How does an antibody grip a surface where oily side chains lie among charged ones? Covering the oily parts is favorable, but a charge stripped of its water needs a partner. That is the problem posed by our target, a COG4315 family predicted lipoprotein from Actinomycetes. The structures here are computed, not measured, and every effect on binding is a prediction drawn from them.

The target's sequence is: MKVSQTAVGQVLADQTGRTLYAFTKDKDKPAACDADCVAVWPVMAGKAAAGDGVTASLLGEAKESDSLTQVTYKGWPLYYYVGDSVPGDVNGTGIDTAWFPLSPDGSLLKTQP

We start from this antibody Fv: VH: EVKLVESGGDLVKPGGSLKLSCAASGFTLDDYDMSWVRQTPDKRLEWVATILDDGSETYYPDSVKGRFTISRDNAKNTLYLQIDSLKSEDTAIYFCARRFLFFGFDYWGQGTSVTVSS VL: DIVMTQSPATLSVTPGDRVSLSCRASQTNFYFLHWYQQKSHESPRLLIKFTSMRASGIPSRFSGSGSGSDFTLSINSVEPEDVGVYYCQNTKNFLITFGGGTKLEIK

Predicted starting complex, target first:
């Protein structure tokens, strides 16, 4: 996991530069993103190491099943967005007022239009 | 089994008011965004209101803004649409529809008919 | 506002034909396009969500594709029960717009 510079500021990304998102309804109820939702917002599976600018103490894991572990950051389960095509894309930002990139401090980047 | 049942459609004069209801069963209303979509006599579909699952935000097209008010009563599992200052172009079948995130309207009611005529 | 233009207005076909219904947005759509079927005296039914994902219970003969401003609903072998009106629907910035519909008829 690393920090990328984007049009909305510094965001968390995977090692290839794909932006990572949080889903605000995950705080209200578990499993808010079902299988069809996950097809659009794939989970960041496995474990992550903190690169430059990433706070290692904020990294965590959530077990979704015996065979699926999702990376978390400051308690937020992390997702990709299938509408992002190239490193640094942030096309998932603000969708349904529920999907946002994370800054390195774990806050959600709620960029105004 | 998910069901949406609209009621309250009627014949009204221009300038009048109606309150439409949508009774939901088979799911908890407060887990979903809800909308009203109308179908005019020429068979066109027109979205007229959305309310978020927690009721925090409502959205309307400019054509009805200020005249239509969407609301929800989650304890009664019921959605409402208050329609004021009715015009002849508001004549339509009004459907309530359930929205899961960005995936469109996965369940629709049977509709309730509103006719605005002198 | 985004205008959704569907073509053709009416499509007359023979059972077994492969057909394509067109939907064009007046702007590039960053949100999602959905397709609905409405049979006579029924409510609309969700067919395709997120451009290409079939809704639950929808037969595999229905498929969706497209990108940018141009989208297609395909039926690879039309059956008599497919008669009805097909609508596309777009969402952008919480604004929801429908196309004018394409009527599918059997010859």
């Amino acid at each position: 996991m690393k920090v990328s510079q984007t049009a909305v500021g510094q965001v968390l990304a995977d090692q290839t530069g794909r932006t990572l998102y949080a889903f605000t309804k995950d705080k209200d109820k578990p499993a808010a993103c079902d299988a069809d939702c996950v097809a659009v917002w794939p989970v960041m599976a496995g474990k992550a190491a903190a690169g430059d600018g990433v706070t290692a103490s904020l990294l965590g894991e959530a077990k979704e099943s015996d065979s699926l572990t999702q990376v978390t950051y400051k308690g937020w389960p992390l997702y990709y967005y299938v509408g992002d095509s190239v490193p640094g894309d942030v096309n998932g930002t603000g969708i349904d007022t529920a999907w946002f990139p994370l800054s390195p401090d774990g806050s959600l980047l709620k960029t105004q239009p | 089994e998910v069901k949406l049942v609209e009621s309250g459609g009627d014949l009204v004069k221009p300038g009048g008011s109606l309150k439409l209801s949508c009774a939901a069963s088979g799911f908890t209303l407060d887990d979903y965004d809800m909308s009203w979509v109308r179908q005019t006599p020429d068979k066109r579909l027109e979205w007229v209101a959305t309310i978020l699952d927690d009721g925090s935000e409502t959205y309307y097209p400019d054509s009805v803004k200020g005249r239509f008010t969407i609301s929800r009563d989650n304890a009664k599992n019921t959605l409402y649409l208050q329609i004021d200052s009715l015009k002849s172009e508001d004549t339509a079948i009004y459907f309530c529809a359930r929205r899961f995130l960005f995936f469109g309207f996965d369940y629709w009611g049977q509709g309730t008919s509103v006719t605005v005529s002198s | 506002d985004i205008v959704m233009t569907q073509s053709p207005a009416t499509l007359s076909v023979t059972p077994g034909d492969r057909v394509s219904l067109s939907c064009r947005a007046s702007q590039t759509n960053f949100y999602f396009l959905h397709w609905y079927q409405q049979k006579s005296h029924e409510s609309p039914r969700l067919l395709i969500k997120f451009t290409s994902m079939r809704a639950s219970g929808i037969p595999s003969r229905f498929s969706g594709s497209g990108s940018g401003s141009d989208f297609t609903l395909s039926i690879n072998s039309v059956e008599p029960e497919d008669v009805g009106v097909y609508y596309c629907q777009n969402t952008k910035n919480f604004l929801i717009t429908f196309g004018g519909g394409t009527k599918l008829e059997i010859k």

Numbering runs sequentially along each chain. Binder residues carry VH or VL, and all others are the target's. The site mixes nonpolar Cys37, Val40, Trp41 and Ile95 with acidic Asp34, Asp36 and Asp96 and basic Lys25 and Lys29. Each variant is made from, and compared with, the best design so far, which we call the reference.

Can you tell me whether affinity improves with VH aspartate 33 to asparagine, VH aspartate 53 to arginine, VH phenylalanine 103 to serine and VL phenylalanine 50 to asparagine? No, predicted affinity drops sharply. In the reference, VH Phe103 lies against Asp36, Cys37 and Val40, VL Phe50 covers Val40 and Val82, and VH Asp53 pairs with Lys25, which VH Asp33 grazes. The variant has no reliable pose. Losing two rings and facing a lysine with arginine could both hurt, but we cannot apportion the blame.

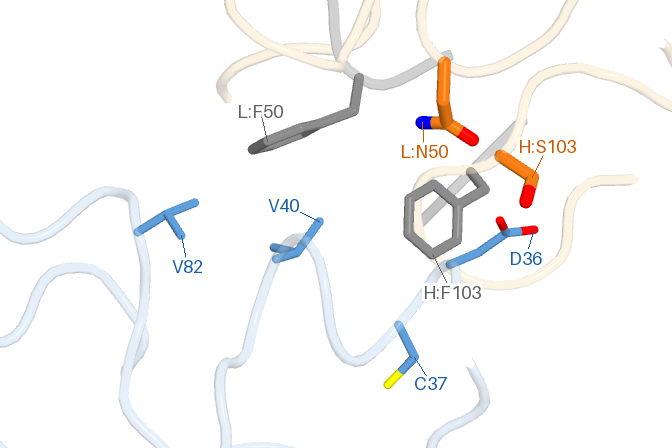
VH phenylalanine 103 to serine and VL phenylalanine 50 to asparagine, with old side chains gray, new ones orange, and target Asp36, Cys37, Val40 and Val82 blue. Here and below, any dashes link polar atoms that lie close in one sampled model; the text goes by what most predictions agree on, which may be fewer bonds.

How does binding shift, if at all, with VL lysine 92 to tyrosine? It shifts upward in the prediction, and this variant becomes the reference. Neither side chain holds a steady contact with the target from this CDR-L3 position, so the contacts leave the gain unexplained.

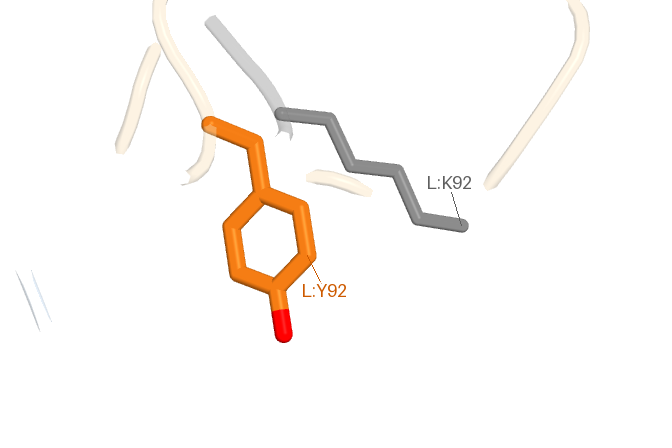
VL lysine 92 to tyrosine, with no target residue near enough to draw.

Would you call VH phenylalanine 102 to proline beneficial, detrimental or neutral? Strongly detrimental, as computed. This CDR-H3 phenylalanine nestles against Cys37, Val40, Trp41 and Trp99, and its backbone hydrogen-bonds to Asp96. With proline, no dependable complex emerges. Proline is smaller, restricts the backbone and has no amide hydrogen, a change these particular surroundings apparently cannot absorb.

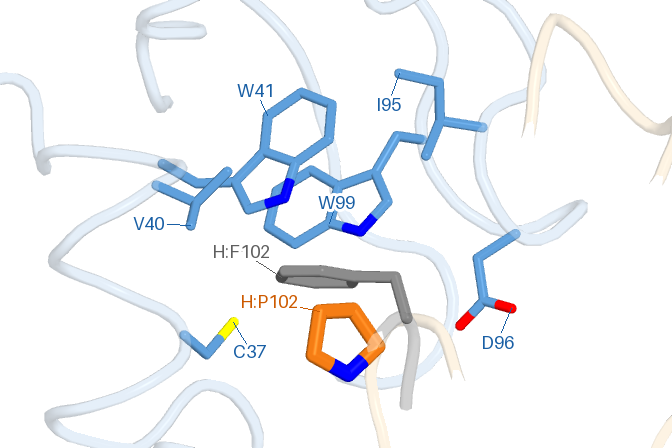
VH phenylalanine 102 to proline, beside Cys37, Val40, Trp41, Asp96 and Trp99.

Does affinity improve with VH aspartate 31 to serine, VH phenylalanine 100 to glutamine, VH phenylalanine 103 to tyrosine and VL methionine 53 to isoleucine? No, modelled affinity falls steeply, and the pose is uncertain. VH Asp31 and VH Phe100 only brush Lys29 and Asp34, respectively, whereas VH Phe103 and VL Met53 both press on the helix at Asp36. An added hydroxyl or a branched side chain may fit poorly there, though neither is tested alone.

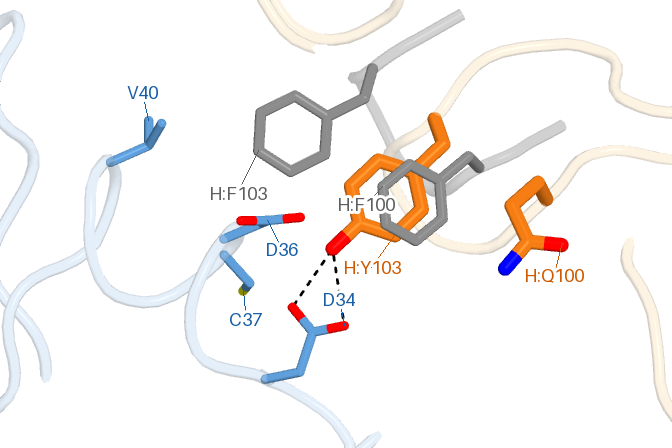
VH phenylalanine 103 to tyrosine and VH phenylalanine 100 to glutamine, near Asp34, Asp36, Cys37 and Val40.

Which way, if any, does binding move with VH arginine 99 to glycine, VH leucine 101 to arginine, VL phenylalanine 32 to leucine and VL lysine 49 to arginine? It is predicted to move far downward. The reference has salt bridges from VH Arg99 to Asp96 and from VL Lys49 to Asp36, while VH Leu101 meets Cys37 and VL Phe32 meets Ile95. The variant cannot be placed with confidence. Taking away Asp96's partner is one plausible cause among several.

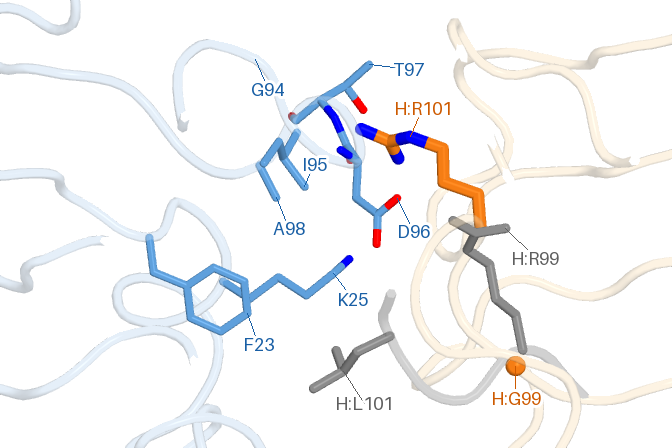
VH leucine 101 to arginine and VH arginine 99 to glycine, laid onto the reference pose near Phe23, Lys25, Ile95 and Asp96.

Is VH aspartate 33 to phenylalanine, together with VH phenylalanine 102 to proline, beneficial, detrimental or neutral? Heavily detrimental, by prediction, with no settled pose. VH Asp33, in CDR-H1, makes only glancing contact with Lys25, and a ring in its place evidently does not make up for losing the one against Val40 and Trp41.

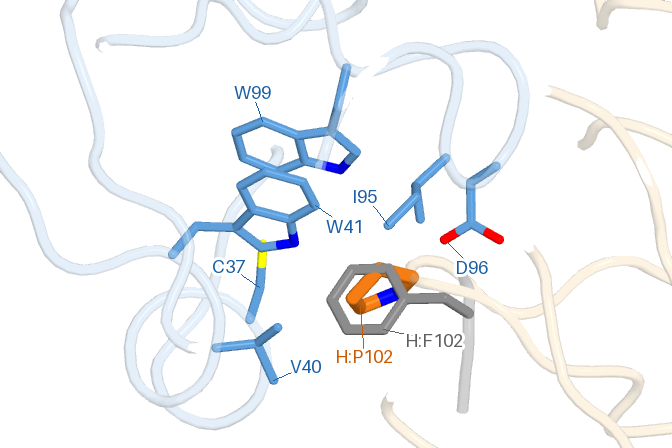
VH phenylalanine 102 to proline, with Val40, Trp41, Ile95 and Asp96 nearby.

Do VH arginine 99 to proline and VL asparagine 93 to glutamate raise affinity? No, expected affinity drops a long way. VL Asn93 skims Gly94, Ile95 and Gln112, and VH Arg99 pairs with Asp96. We have no trustworthy pose to inspect, but removing a positive charge and adding a negative one near Asp96 seems unfavorable, and proline may also distort CDR-H3.

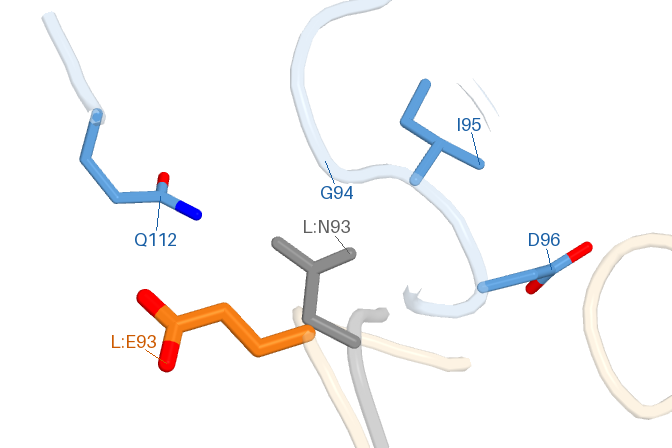
VL asparagine 93 to glutamate, near Gly94, Ile95, Asp96 and Gln112.

Could you say how binding shifts, if at all, with VH aspartate 31 to arginine? It shifts downward in the model. Both side chains make only slight contact with Lys29 from CDR-H1. Charges act at a distance, however, so the likely cost is that attraction to this lysine turns into repulsion.

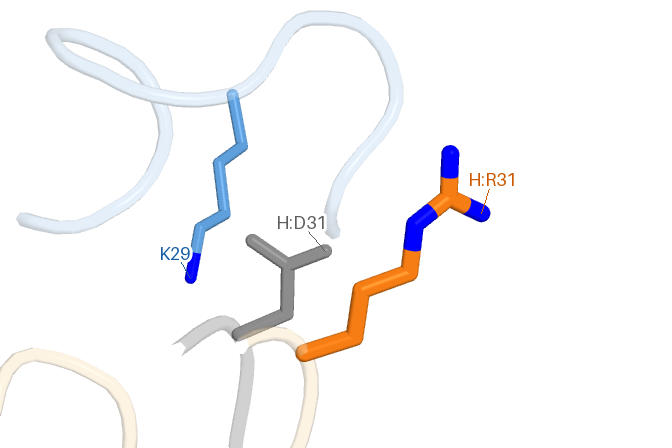
VH aspartate 31 to arginine, beside Lys29.

Which word suits VH phenylalanine 102 to tyrosine with VL phenylalanine 94 to leucine: beneficial, detrimental or neutral? Detrimental, by a wide predicted margin, and no convincing pose remains. The largely nonpolar patch around VH Phe102 may not welcome a hydroxyl, but the variant also removes the VL ring resting on Thr97, so either replacement could be responsible.

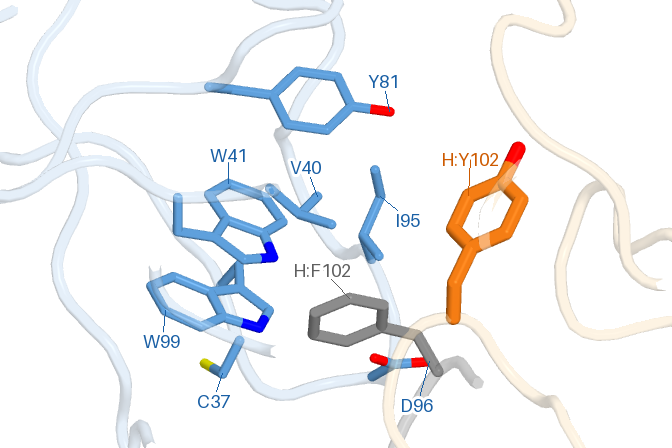
VH phenylalanine 102 to tyrosine, among Cys37, Val40, Trp41, Tyr81 and Trp99.

Is affinity improved by VH phenylalanine 102 to isoleucine, VL phenylalanine 30 to glutamate, VL tyrosine 31 to arginine and VL phenylalanine 94 to methionine? No, computed affinity drops. VH Ile102 touches Val40 and Asp96 and keeps the backbone hydrogen bond, but loses Cys37, Trp41 and Trp99. VL Arg31 and VL Met94 merely graze Gly83 and Thr97, where their predecessors sit snugly, and VL Glu30 gains only a faint touch on Tyr81. Looser packing overall is a reasonable reading.

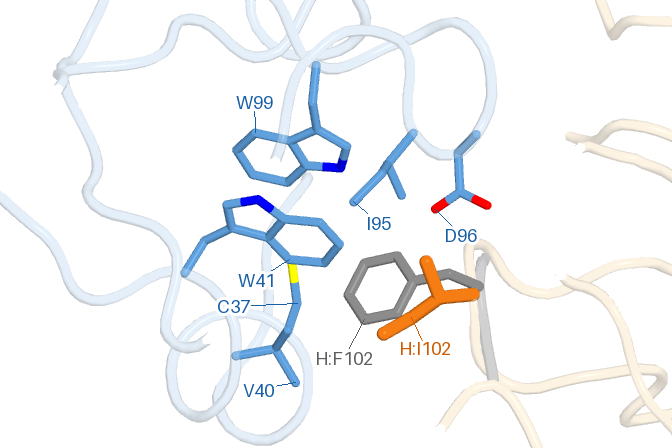
VH phenylalanine 102 to isoleucine, near Cys37, Val40, Trp41, Asp96 and Trp99.

What happens to binding with VH aspartate 33 to phenylalanine, VH phenylalanine 100 to lysine, VH phenylalanine 102 to proline and VL phenylalanine 94 to methionine? Predicted binding shifts far upward, and all four replacements enter the reference. VH Lys100 turns a marginal contact with Asp34 into a salt bridge. VH Pro102 keeps Cys37 and Val40, though it gives up both tryptophans and the backbone hydrogen bond. Asp96 is now flanked by VH Phe33, by VL Met94, which also retains Thr97, and by VH Leu101, which leaves Cys37. VL Met53 picks up Ala39.

Recall that the same replacements at VH 33 and VH 102 fare very badly as a pair. Adding VH Lys100 and VL Met94 reverses that result, perhaps by anchoring the loops in an arrangement that suits proline, although we cannot separate their shares.

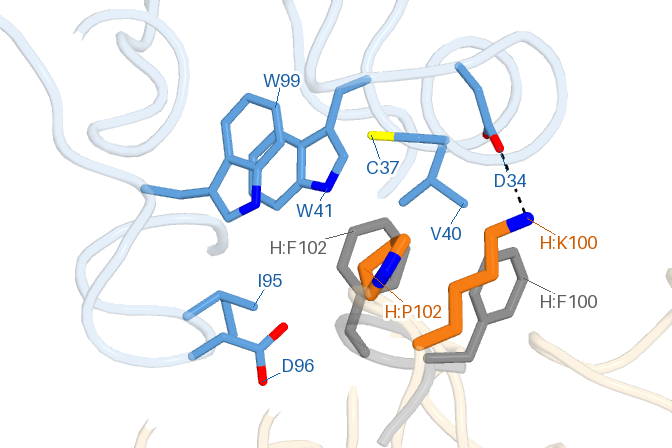
VH phenylalanine 102 to proline and VH phenylalanine 100 to lysine, with Asp34, Cys37, Val40 and Asp96.

How would you class VH phenylalanine 33 to tyrosine with VL phenylalanine 32 to histidine: beneficial, detrimental or neutral? Beneficial, as modelled, and both are carried forward. VH Tyr33 stays against Asp96, hydrogen-bonds to its backbone and reaches Lys25. VL His32, in CDR-L1, preserves the packing with Tyr81 and Ile95 and adds a hydrogen bond to Tyr81. Elsewhere, VH Tyr59 gains a hydrogen bond to Thr97, and VL Phe30 leaves Tyr81 for Gly83, which VL Tyr31 releases. Rings that both pack and hydrogen-bond seem to suit this mixed surface, though the credit belongs to the pair.

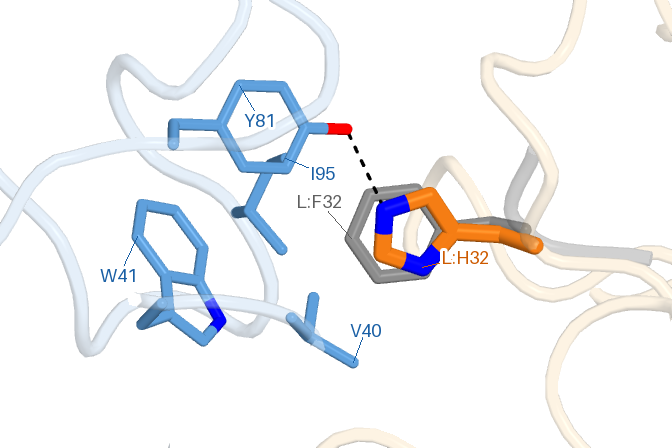
VL phenylalanine 32 to histidine, beside Val40, Trp41, Tyr81 and Ile95.

Can you tell whether VH lysine 100 to tyrosine improves affinity? No, predicted affinity is about steady, so lysine stays. The salt bridge to Asp34 becomes a hydrogen bond, which suggests that a neutral donor can serve this carboxylate about as well as a charged one.

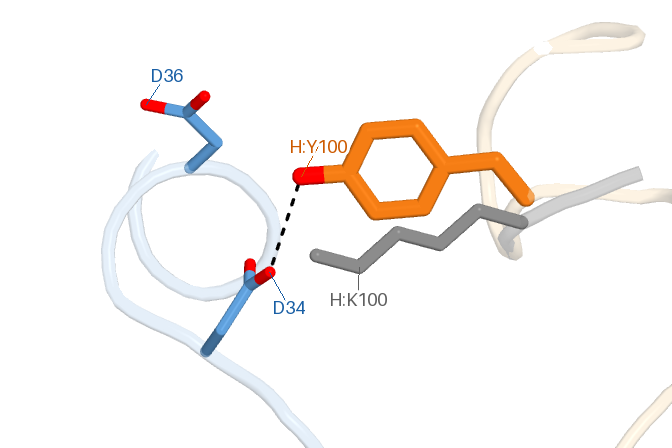
VH lysine 100 to tyrosine, near Asp34 and Asp36.

How does binding respond when we return VL tyrosine 92 to lysine? It hardly shifts in the prediction, and the reference keeps tyrosine. By now VL Tyr92 leans on Ile95 and hydrogen-bonds to the backbone of Asn91, while lysine retains only the Ile95 contact. That bond appears to add little, and tyrosine's earlier advantage seems to depend on the rest of the design.

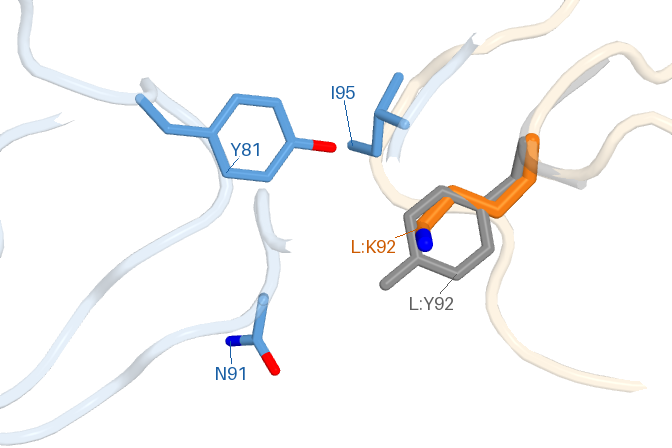
VL tyrosine 92 to lysine, with Tyr81, Asn91 and Ile95.

Is VH leucine 101 to tryptophan beneficial, detrimental or neutral? Roughly neutral, as computed, so leucine remains. Tryptophan trades the Asp96 contact for Phe23, Lys25 and a hydrogen bond to the backbone of Ala32, and VH Asp53 gains a salt bridge to Lys29. The new contacts bring no clear gain, possibly because uncovering Asp96 offsets them.

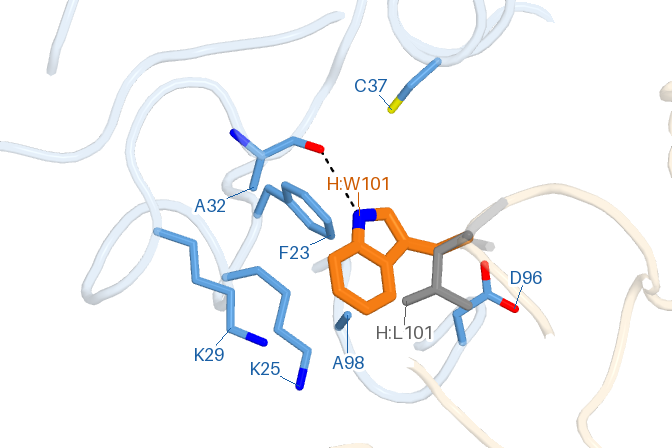
VH leucine 101 to tryptophan, among Phe23, Lys25, Lys29, Ala32 and Asp96.

Does VL phenylalanine 30 to leucine increase affinity? No, expected affinity is much the same, and the reference stands. Leucine keeps the contact with Asn91 but loses Gly83, and VL Tyr92 drops its hydrogen bond to Asn91. This CDR-L1 position apparently has no strict need for a ring.

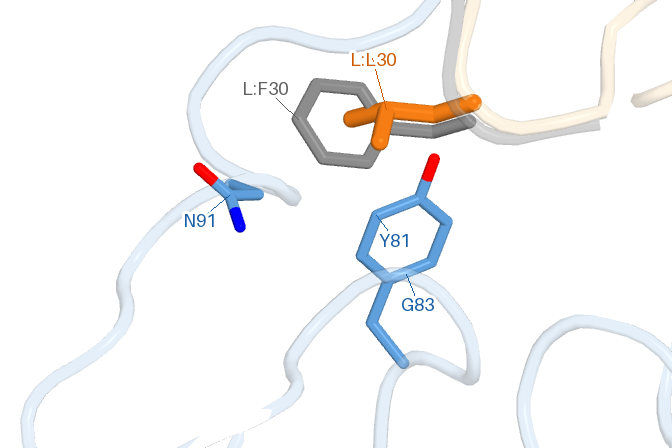
VL phenylalanine 30 to leucine, near Tyr81, Gly83 and Asn91.

Where does binding go, if anywhere, with VL lysine 49 to arginine? Modelled binding stays about level, and lysine is retained. Either side chain forms a salt bridge to Asp36 from this framework position, although arginine lacks lysine's additional packing there. The shared positive charge probably explains the tolerance.

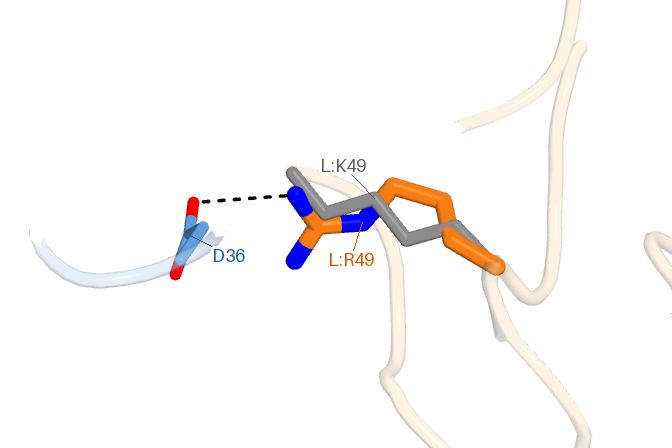
VL lysine 49 to arginine, beside Asp36.

The best design overall carries VH Tyr33, VH Lys100, VH Pro102, VL His32, VL Tyr92 and VL Met94. It is predicted to bind far better than the starting Fv, with a confidently modelled interface.

Its sequence is: VH: EVKLVESGGDLVKPGGSLKLSCAASGFTLDDYYMSWVRQTPDKRLEWVATILDDGSETYYPDSVKGRFTISRDNAKNTLYLQIDSLKSEDTAIYFCARRKLPFGFDYWGQGTSVTVSS VL: DIVMTQSPATLSVTPGDRVSLSCRASQTNFYHLHWYQQKSHESPRLLIKFTSMRASGIPSRFSGSGSGSDFTLSINSVEPEDVGVYYCQNTYNMLITFGGGTKLEIK

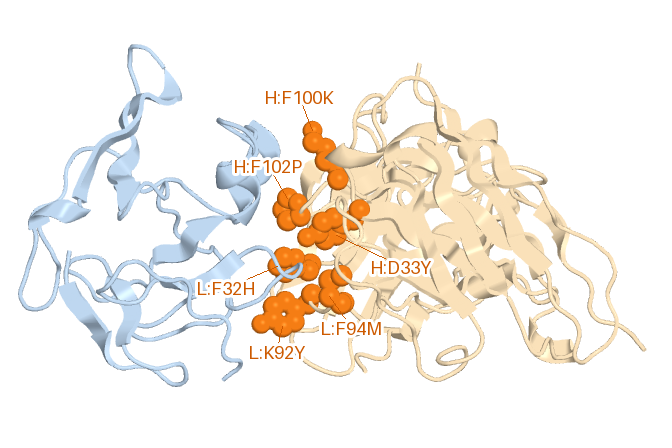
The whole final complex, with the target pale blue, the binder pale orange and side chains that differ from the start as orange spheres.

What, then, does this target want? The predictions favor nonpolar cover for the helical patch from Asp36 to Val40, supplied by VH Pro102, VH Phe103, VL Phe50 and VL Met53. They favor an Asp96 paired with VH Arg99 and surrounded by VH Tyr33, VH Leu101 and VL Met94, and they prefer hydrogen-bonding rings at VH 33 and VL 32, taken together. The other charges get partners too: a base at VL 49 for Asp36, a lysine or tyrosine at VH 100 for Asp34, and acids at VH 31 and VH 53 for Lys29 and Lys25.

The predictions discourage arginine facing Lys29, as well as combinations that remove VH Arg99 or put polar groups at VH 103 and VL 50. They also warn against judging VH 102 in isolation, since proline is favored there only in designs whose neighboring contacts change with it.